# Ranking nanobody variants against a HicB-like antitoxin

The starting design is a 117-residue nanobody that sits against a largely helical surface of a HicB-like antitoxin domain-containing protein from Microcystis. All structures and binding effects described here are computed, not measured.

Target sequence: MEQQILEYFLSFKYPISIYPEEEGGYTALIPDLDGCITQGETLEEVMINIEEARELWIETVYFSGKKEITMPSKR

Starting design: EVQLVESGGGLVQPGRSLTLSCAASGSTIIGYVMGWYRQAPGKQRELVAAIEDDFTMNADSVKGRFTISRDNAKNSIYLQMNSLRPEDTALYYCARIDIDGYVKAYWGQGTQVTVSS

The two are predicted to dock like this:
């Protein structure tokens, strides 16, 4: 069933890049998922936000078909 | 900043229909991905249907039964729910999902749909 396929993509663990900003706060992105970028004021907040962003990105891309969902890079 | 208000939920018997509405204010829905999500007690929130421009998608669990649509003049989206089943019982949320620039979702408060005998 197609639901099984979406849950498969949602189960992937992706490397996350986090960058402190000079004005304060953090930007996080998932390099393997083009355009999956978020921000937060603290490290704890940005980690919560990037996990939500990953799920939203995957769901949106899965249904739209506009981009491929790239497998996580090793290490 | 966009605000989203859902309406149209209620208690209905299995096999009946409901139409949910989501009115957006503060910003346009034109050009954005809009979606209906639902969350049943003890379960994770799941995407039910999404619309971007003229393209629509439904989750497999609701294909053939639910239809998402939008009215740009009213800055609103809708979810027509037919042949409702007890497993459709959930709090239904409207969302605008921004994926240009930062990924961010704007959520409504939700409207309860309960399907029970």
């Amino acid at each position: 069933m197609e639901q099984q396929i979406l849950e498969y993509f949602l189960s992937f663990k992706y490397p996350i890049s986090i960058y402190p900003e000079e004005e304060g706060g953090y930007t996080a992105l998932i390099p393997d998922l083009d355009g999956c970028i978020t921000q937060g004021e603290t490290l704890e907040e940005v980690m919560i936000n990037i996990e939500e962003a990953r799920e939203l990105w995957i769901e949106t891309v899965y249904f739209s078909g506009k981009k491929e969902i790239t497998m996580p890079s090793k290490r | 900043e966009v605000q989203l208000v859902e309406s149209g939920g209620g208690l209905v018997q299995p096999g009946r229909s409901l139409t949910l509405s989501c009115a957006a204010s503060g910003s346009t829905i034109i050009g954005y991905v809009m979606g209906w999500y639902r969350q049943a007690p003890g379960k994770q929130r799941e995407l039910v249907a999404a619309i971007e421009d003229d393209f629509t998608m439904n989750a497999d669990s609701v294909k053939g039964r639910f239809t998402i649509s939008r009215d740009n003049a009213k800055n609103s989206i809708y979810l027509q729910m037919n042949s409702l089943r007890p497993e459709d019982t959930a709090l239904y949320y409207c969302a605008r999902i921004d994926i240009d620039g930062y990924v961010k979702a704007y959520w409504g408060q939700g409207t309860q749909v309960t399907v029970s005998s």

The binder's CDR3 lies across target Leu56 and Thr60 and pairs backbones with the target strand at Ile37. CDR2 reaches target Phe63 and Lys66. Numbering is sequential along each chain and follows no antibody scheme.

Each design makes one mutation in the reference, meaning the best binder so far.

## Alanine 105 to valine

Q: Would alanine 105 to valine be considered affinity-maturing?

A: No, it erodes predicted affinity. Ala105 in CDR3 rests against target Leu56, and with valine the binder cannot be placed reliably. There may be too little room for a branched side chain.

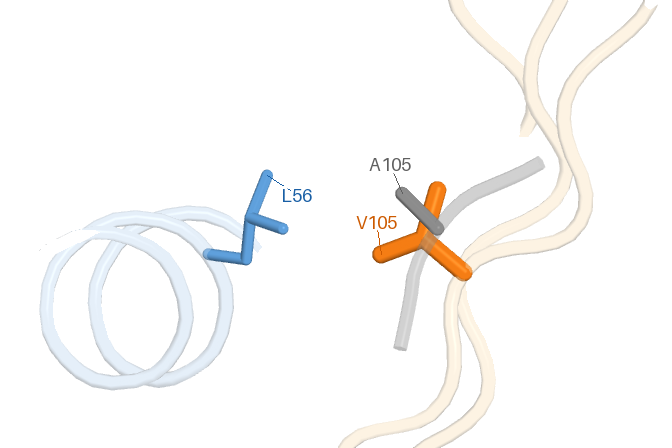
Alanine 105 (gray) to valine (orange), with target Leu56 in blue. These views use one predicted model apiece and draw its polar contacts as dashes; the text goes by what most predictions agree on, which may be fewer bonds.

## Tyrosine 102 to asparagine

Q: Is tyrosine 102 to asparagine a help, a hindrance, or neither for binding?

A: A predicted hindrance. Tyr102 in CDR3 covers target Ile37, Thr38 and Gln39, whereas asparagine yields no dependable complex. A small polar group probably offers too little packing surface.

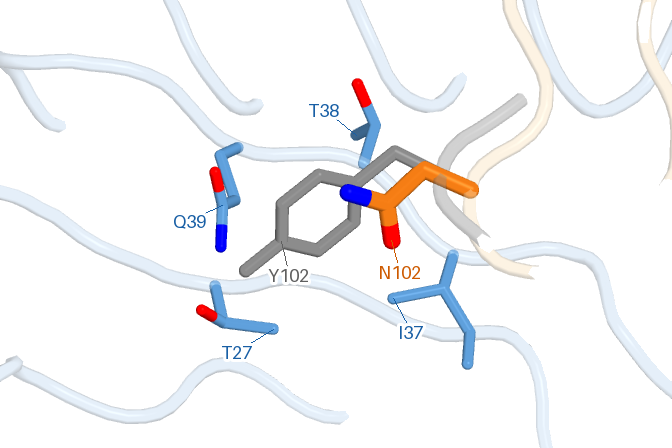
Tyrosine 102 to asparagine, with target Ile37, Thr38 and Gln39.

## Isoleucine 97 to serine

Q: Isoleucine 97 to serine: good idea or bad idea for binding?

A: Bad idea; modelled binding drops. Ile97 in CDR3 meets target Leu56. Serine leaves the binder's placement uncertain, plausibly because it cannot supply that hydrophobic contact.

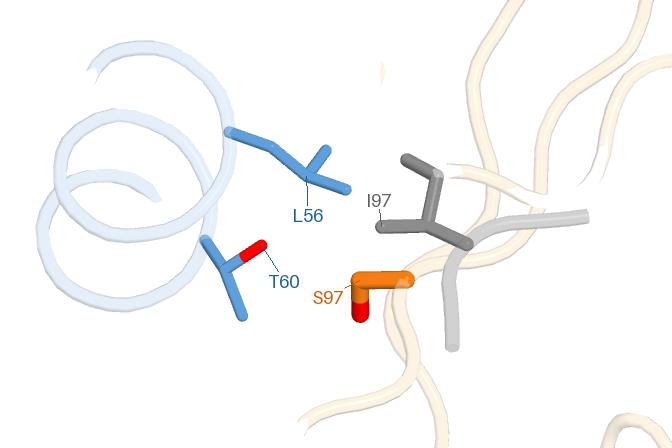
Isoleucine 97 to serine, with target Leu56 and Thr60.

## Glutamate 52 to aspartate

Q: Is the glutamate 52 to aspartate design likely to gain or lose affinity?

A: Likely neither; predicted affinity holds. Either acid at this CDR2 position forms a salt bridge with target Lys66, so shortening appears tolerated. The reference keeps glutamate.

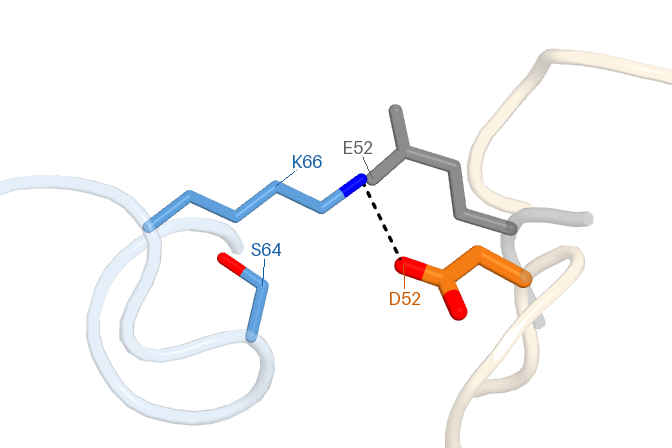
Glutamate 52 to aspartate, with target Ser64 and Lys66.

## Phenylalanine 55 to lysine

Q: Would phenylalanine 55 to lysine mature affinity?

A: Yes, predicted affinity improves. Phe55 in CDR2 only grazes target Phe63. Lysine lies against it and hydrogen-bonds to the backbone of target Phe63 and Ser64. These residues end a helix, where exposed carbonyls probably suit a positive amine. Although binder Asp60 and Ala105 lose contacts, this design becomes the reference.

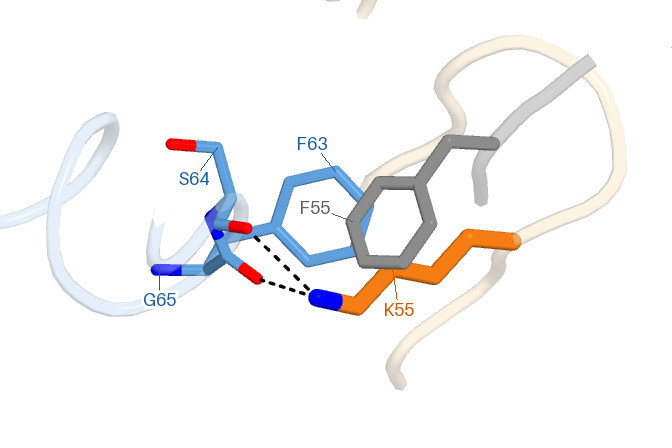
Phenylalanine 55 to lysine, with target Phe63, Ser64 and Gly65.

## Alanine 50 to phenylalanine

Q: What is the verdict on alanine 50 to phenylalanine: help, hindrance, or neither?

A: A help to computed binding. Ala50 in CDR2 reaches only target Phe63, while the ring also meets target Glu59 and Thr60, apparently filling space along the helix. Binder Met57 gains contact with target Tyr62. Phe50 joins Lys55 in the reference.

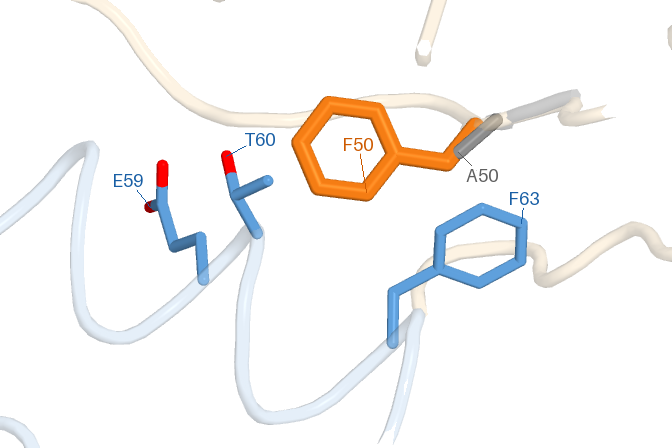
Alanine 50 to phenylalanine, with target Glu59, Thr60 and Phe63.

## Glutamate 52 to valine

Q: Glutamate 52 to valine: good idea or bad idea?

A: Bad idea; predicted binding drops sharply. Valine still touches target Phe63 but loses the salt bridge to target Lys66, and binder Lys55 and Met57 also lose contacts. A branched, nonpolar residue may suit this polar edge poorly and unsettle its neighbors.

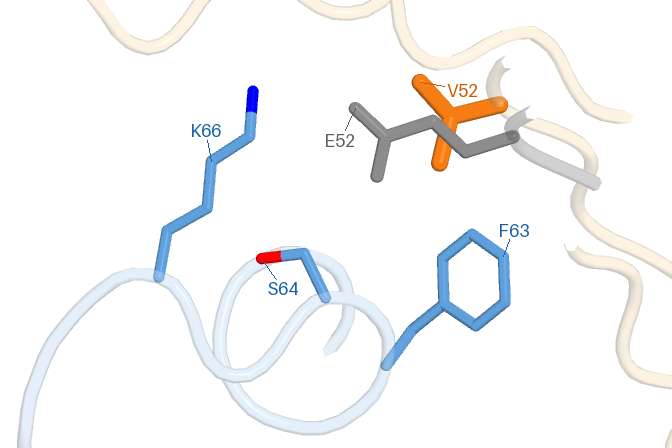
Glutamate 52 to valine, with target Phe63, Ser64 and Lys66.

## Methionine 57 to tyrosine

Q: Is methionine 57 to tyrosine likely to raise or lower affinity?

A: It is expected to lower affinity. Met57 in CDR2 contacts target Tyr62 and Phe63, but tyrosine retains only the latter. A flexible chain may fit these rings better than another ring does.

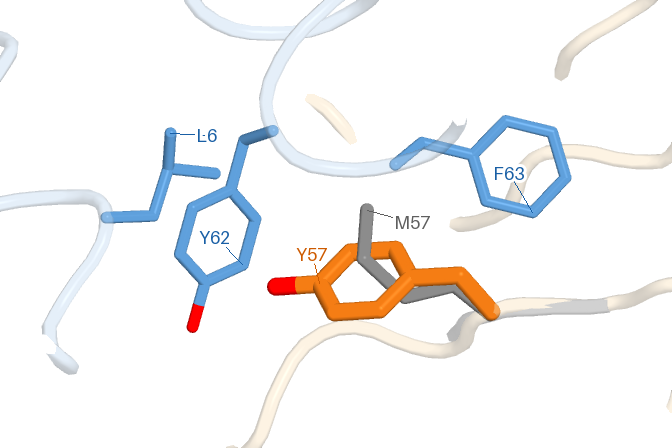
Methionine 57 to tyrosine, with target Leu6, Tyr62 and Phe63.

## Lysine 55 to tyrosine

Q: Would lysine 55 to tyrosine count as affinity-maturing?

A: No, it severely erodes predicted affinity. Lysine's hydrogen bonds to target Phe63 and Ser64 disappear, and tyrosine finds no lasting contact. Contacts gained elsewhere apparently cannot replace this hold on the helix end.

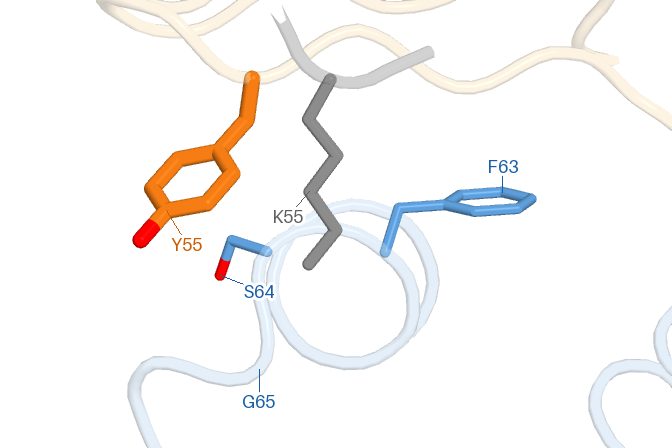
Lysine 55 to tyrosine, with target Phe63, Ser64 and Gly65.

## Lysine 55 to leucine

Q: Does lysine 55 to leucine help binding, hinder it, or neither?

A: It hinders modelled binding. Leucine merely brushes target Phe63 and Ser64 and has no amine to bond with their backbone. Hydrocarbon alone seems insufficient here.

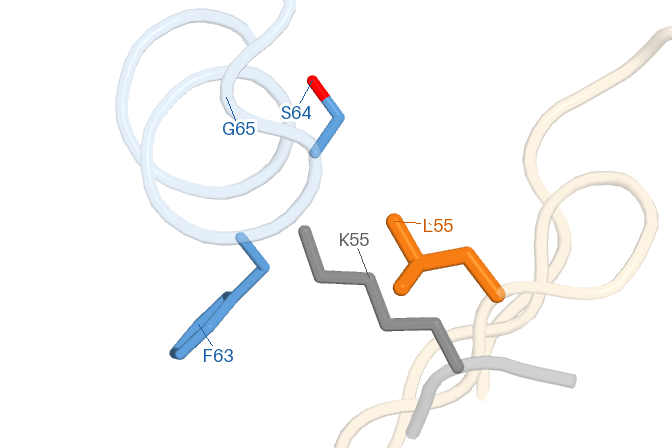
Lysine 55 to leucine, with target Phe63, Ser64 and Gly65.

## Tyrosine 102 to leucine

Q: Tyrosine 102 to leucine: good idea or bad idea?

A: Neither, really. Predicted binding holds steady. Leucine covers target Ile37, Thr38 and Gln39 as tyrosine does. Together with the asparagine result, this suggests that nonpolar bulk matters more than aromaticity. The reference keeps tyrosine.

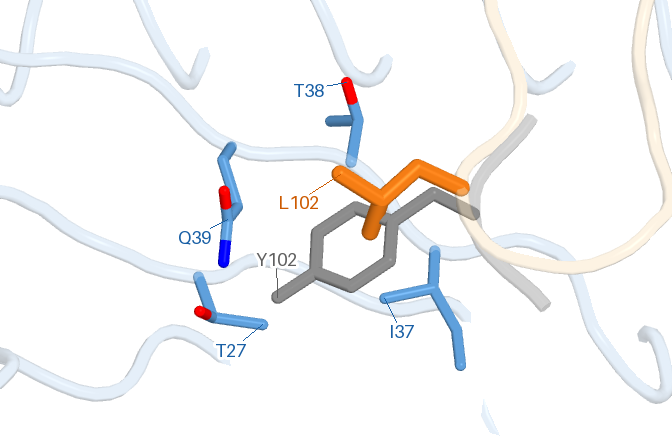
Tyrosine 102 to leucine, with target Ile37, Thr38 and Gln39.

## Phenylalanine 50 to aspartate

Q: Is the phenylalanine 50 to aspartate design likely to gain or lose affinity?

A: It is predicted to lose a great deal. The ring spans target Glu59, Thr60 and Phe63, while aspartate scarcely reaches the last. Placing a negative charge near target Glu59 may compound the lost packing.

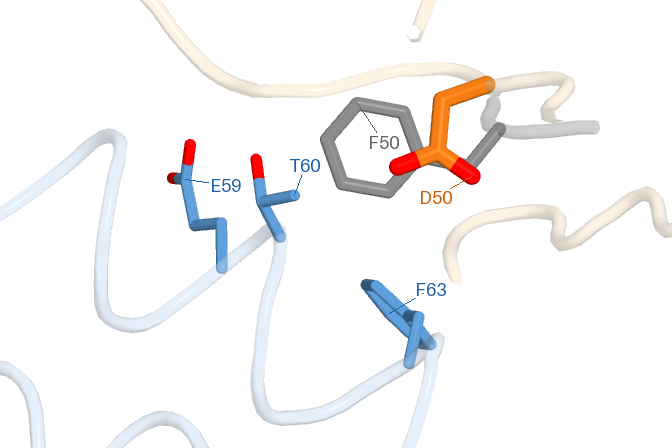
Phenylalanine 50 to aspartate, with target Glu59, Thr60 and Phe63.

## Isoleucine 99 to threonine

Q: Would isoleucine 99 to threonine mature affinity?

A: No, computed affinity declines. Ile99 in CDR3 sits against target Trp57 and Thr60, whereas threonine only skims the latter. It is probably too small and polar for this patch.

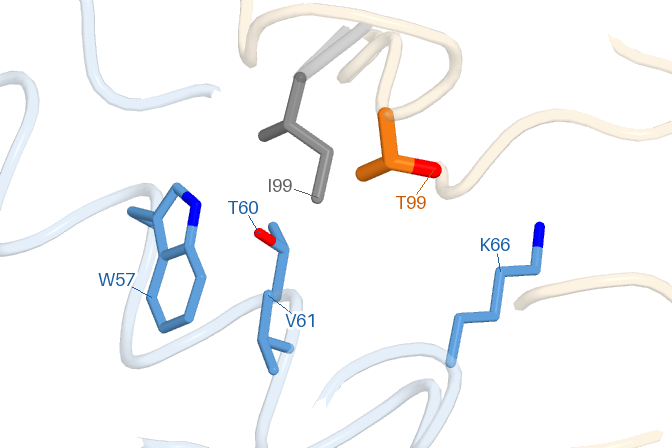
Isoleucine 99 to threonine, with target Trp57, Thr60 and Val61.

## Phenylalanine 50 to valine

Q: Is phenylalanine 50 to valine a help, a hindrance, or neither?

A: A hindrance to predicted binding. Valine keeps contact with target Phe63 but misses Glu59 and Thr60, as alanine does. The penalty is milder than with aspartate, suggesting that both size and hydrophobicity count.

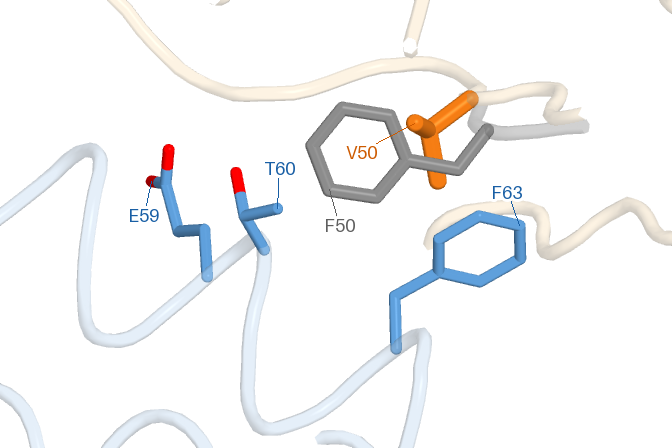
Phenylalanine 50 to valine, with target Glu59, Thr60 and Phe63.

## Valine 103 to leucine

Q: Valine 103 to leucine: good idea or bad idea?

A: Good idea; predicted affinity rises. This CDR3 position still meets target Ala53, Leu56 and Trp57 but leaves Cys36, and its backbone hydrogen bond moves from target Ile37 to Gly35. Binder Ile99 and Gly101 gain backbone hydrogen bonds to target Lys67.

The longer side chain seems to reseat the loop, outweighing losses that include a salt bridge between binder Arg45 and target Glu52. Leu103 enters the reference.

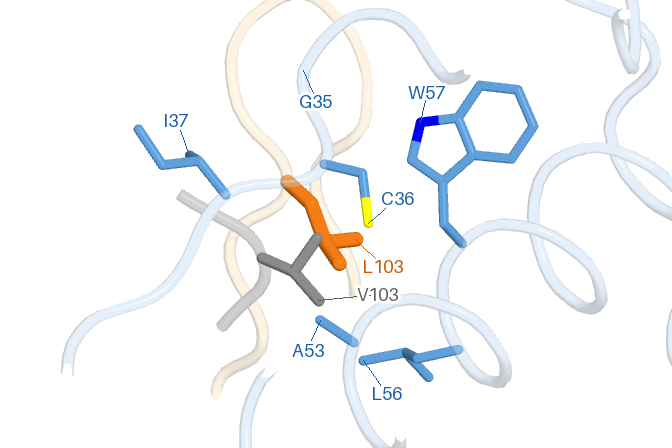
Valine 103 to leucine, with target Gly35, Ile37, Ala53, Leu56 and Trp57.

## Glycine 31 to tyrosine

Q: Is glycine 31 to tyrosine likely to raise or lower affinity?

A: It is expected to lower affinity greatly. Gly31 in CDR1 lies just within reach of target Lys66. Tyrosine finds no stable partner, the binder shifts, and its Val33 loses target Thr60 and Phe63. The contacts do not explain the shift, though the loop may need glycine's flexibility or small size.

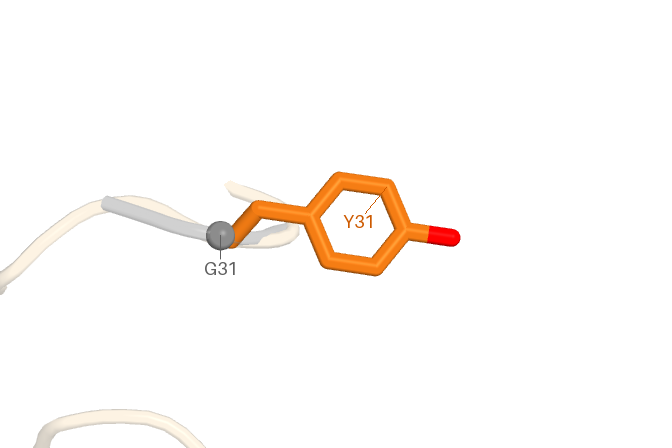
Glycine 31 to tyrosine, with the old binder laid onto the new pose.

## Isoleucine 97 to glutamine

Q: Would isoleucine 97 to glutamine be considered affinity-maturing?

A: No, predicted affinity falls steeply. Binder Ile97 now contacts target Leu56 and Thr60, and glutamine gives no trustworthy arrangement of the complex. As with serine, a polar group seems ill suited here.

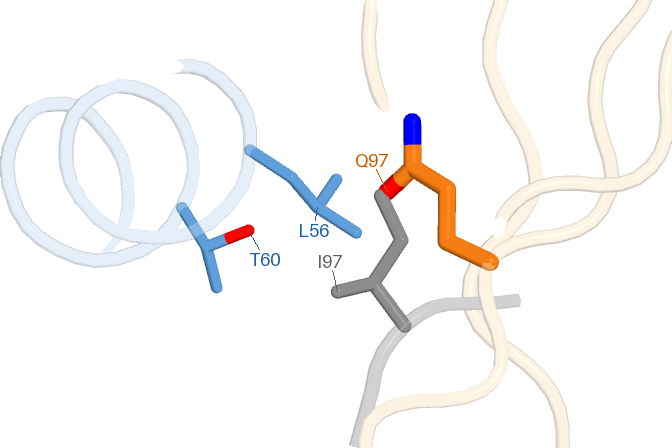
Isoleucine 97 to glutamine, with target Leu56 and Thr60.

## Glutamate 52 to glutamine

Q: What is the verdict on glutamate 52 to glutamine: help, hindrance, or neither?

A: Neither; modelled binding stays about level. Glutamine touches target Phe63 without the salt bridge to target Lys66, which pairs with binder Asp100 instead. That pairing may compensate, and polarity at binder position 52 appears more important than charge. The reference keeps glutamate.

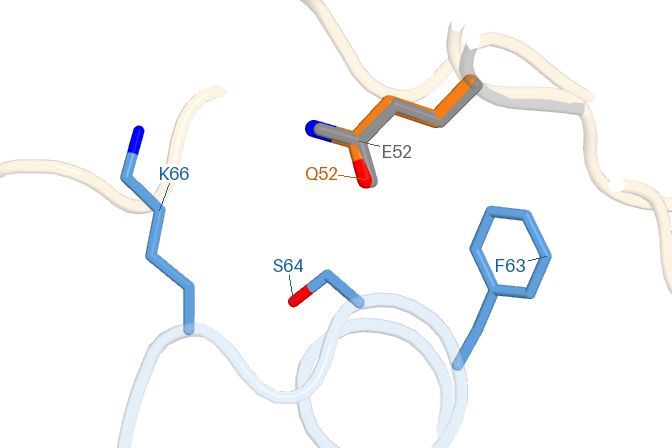
Glutamate 52 to glutamine, with target Phe63, Ser64 and Lys66.

## The best design and what this target wants

The best design combines phenylalanine 55 to lysine, alanine 50 to phenylalanine and valine 103 to leucine. It ranks far above the start in predicted binding, and its interface is modelled with confidence.

Final design: EVQLVESGGGLVQPGRSLTLSCAASGSTIIGYVMGWYRQAPGKQRELVAFIEDDKTMNADSVKGRFTISRDNAKNSIYLQMNSLRPEDTALYYCARIDIDGYLKAYWGQGTQVTVSS

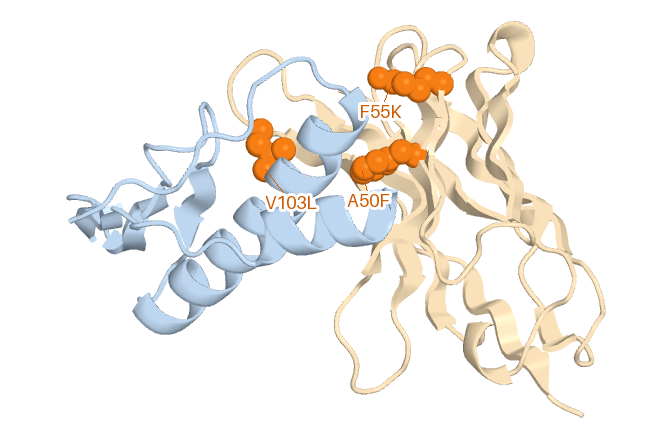
The final complex, with the target pale blue, the binder pale orange and side chains that differ from the start as orange spheres.

The predictions favor hydrophobic coverage of the target helix from Ala53 to Phe63. On the binder, that means phenylalanine at 50, flexible methionine at 57, isoleucines at 97 and 99, and leucine at 103, with tyrosine or leucine at 102 beside target Ile37. At the helix end they favor polar chemistry: lysine at binder position 55 to bond with the target backbone, and glutamate, aspartate or glutamine at 52.

They argue against polar replacements at binder positions 97, 99 and 102, small or acidic residues at 50, valine at 52, and aromatic or purely hydrocarbon side chains at 55. They also disfavor tyrosine at 31 or 57 and valine at 105.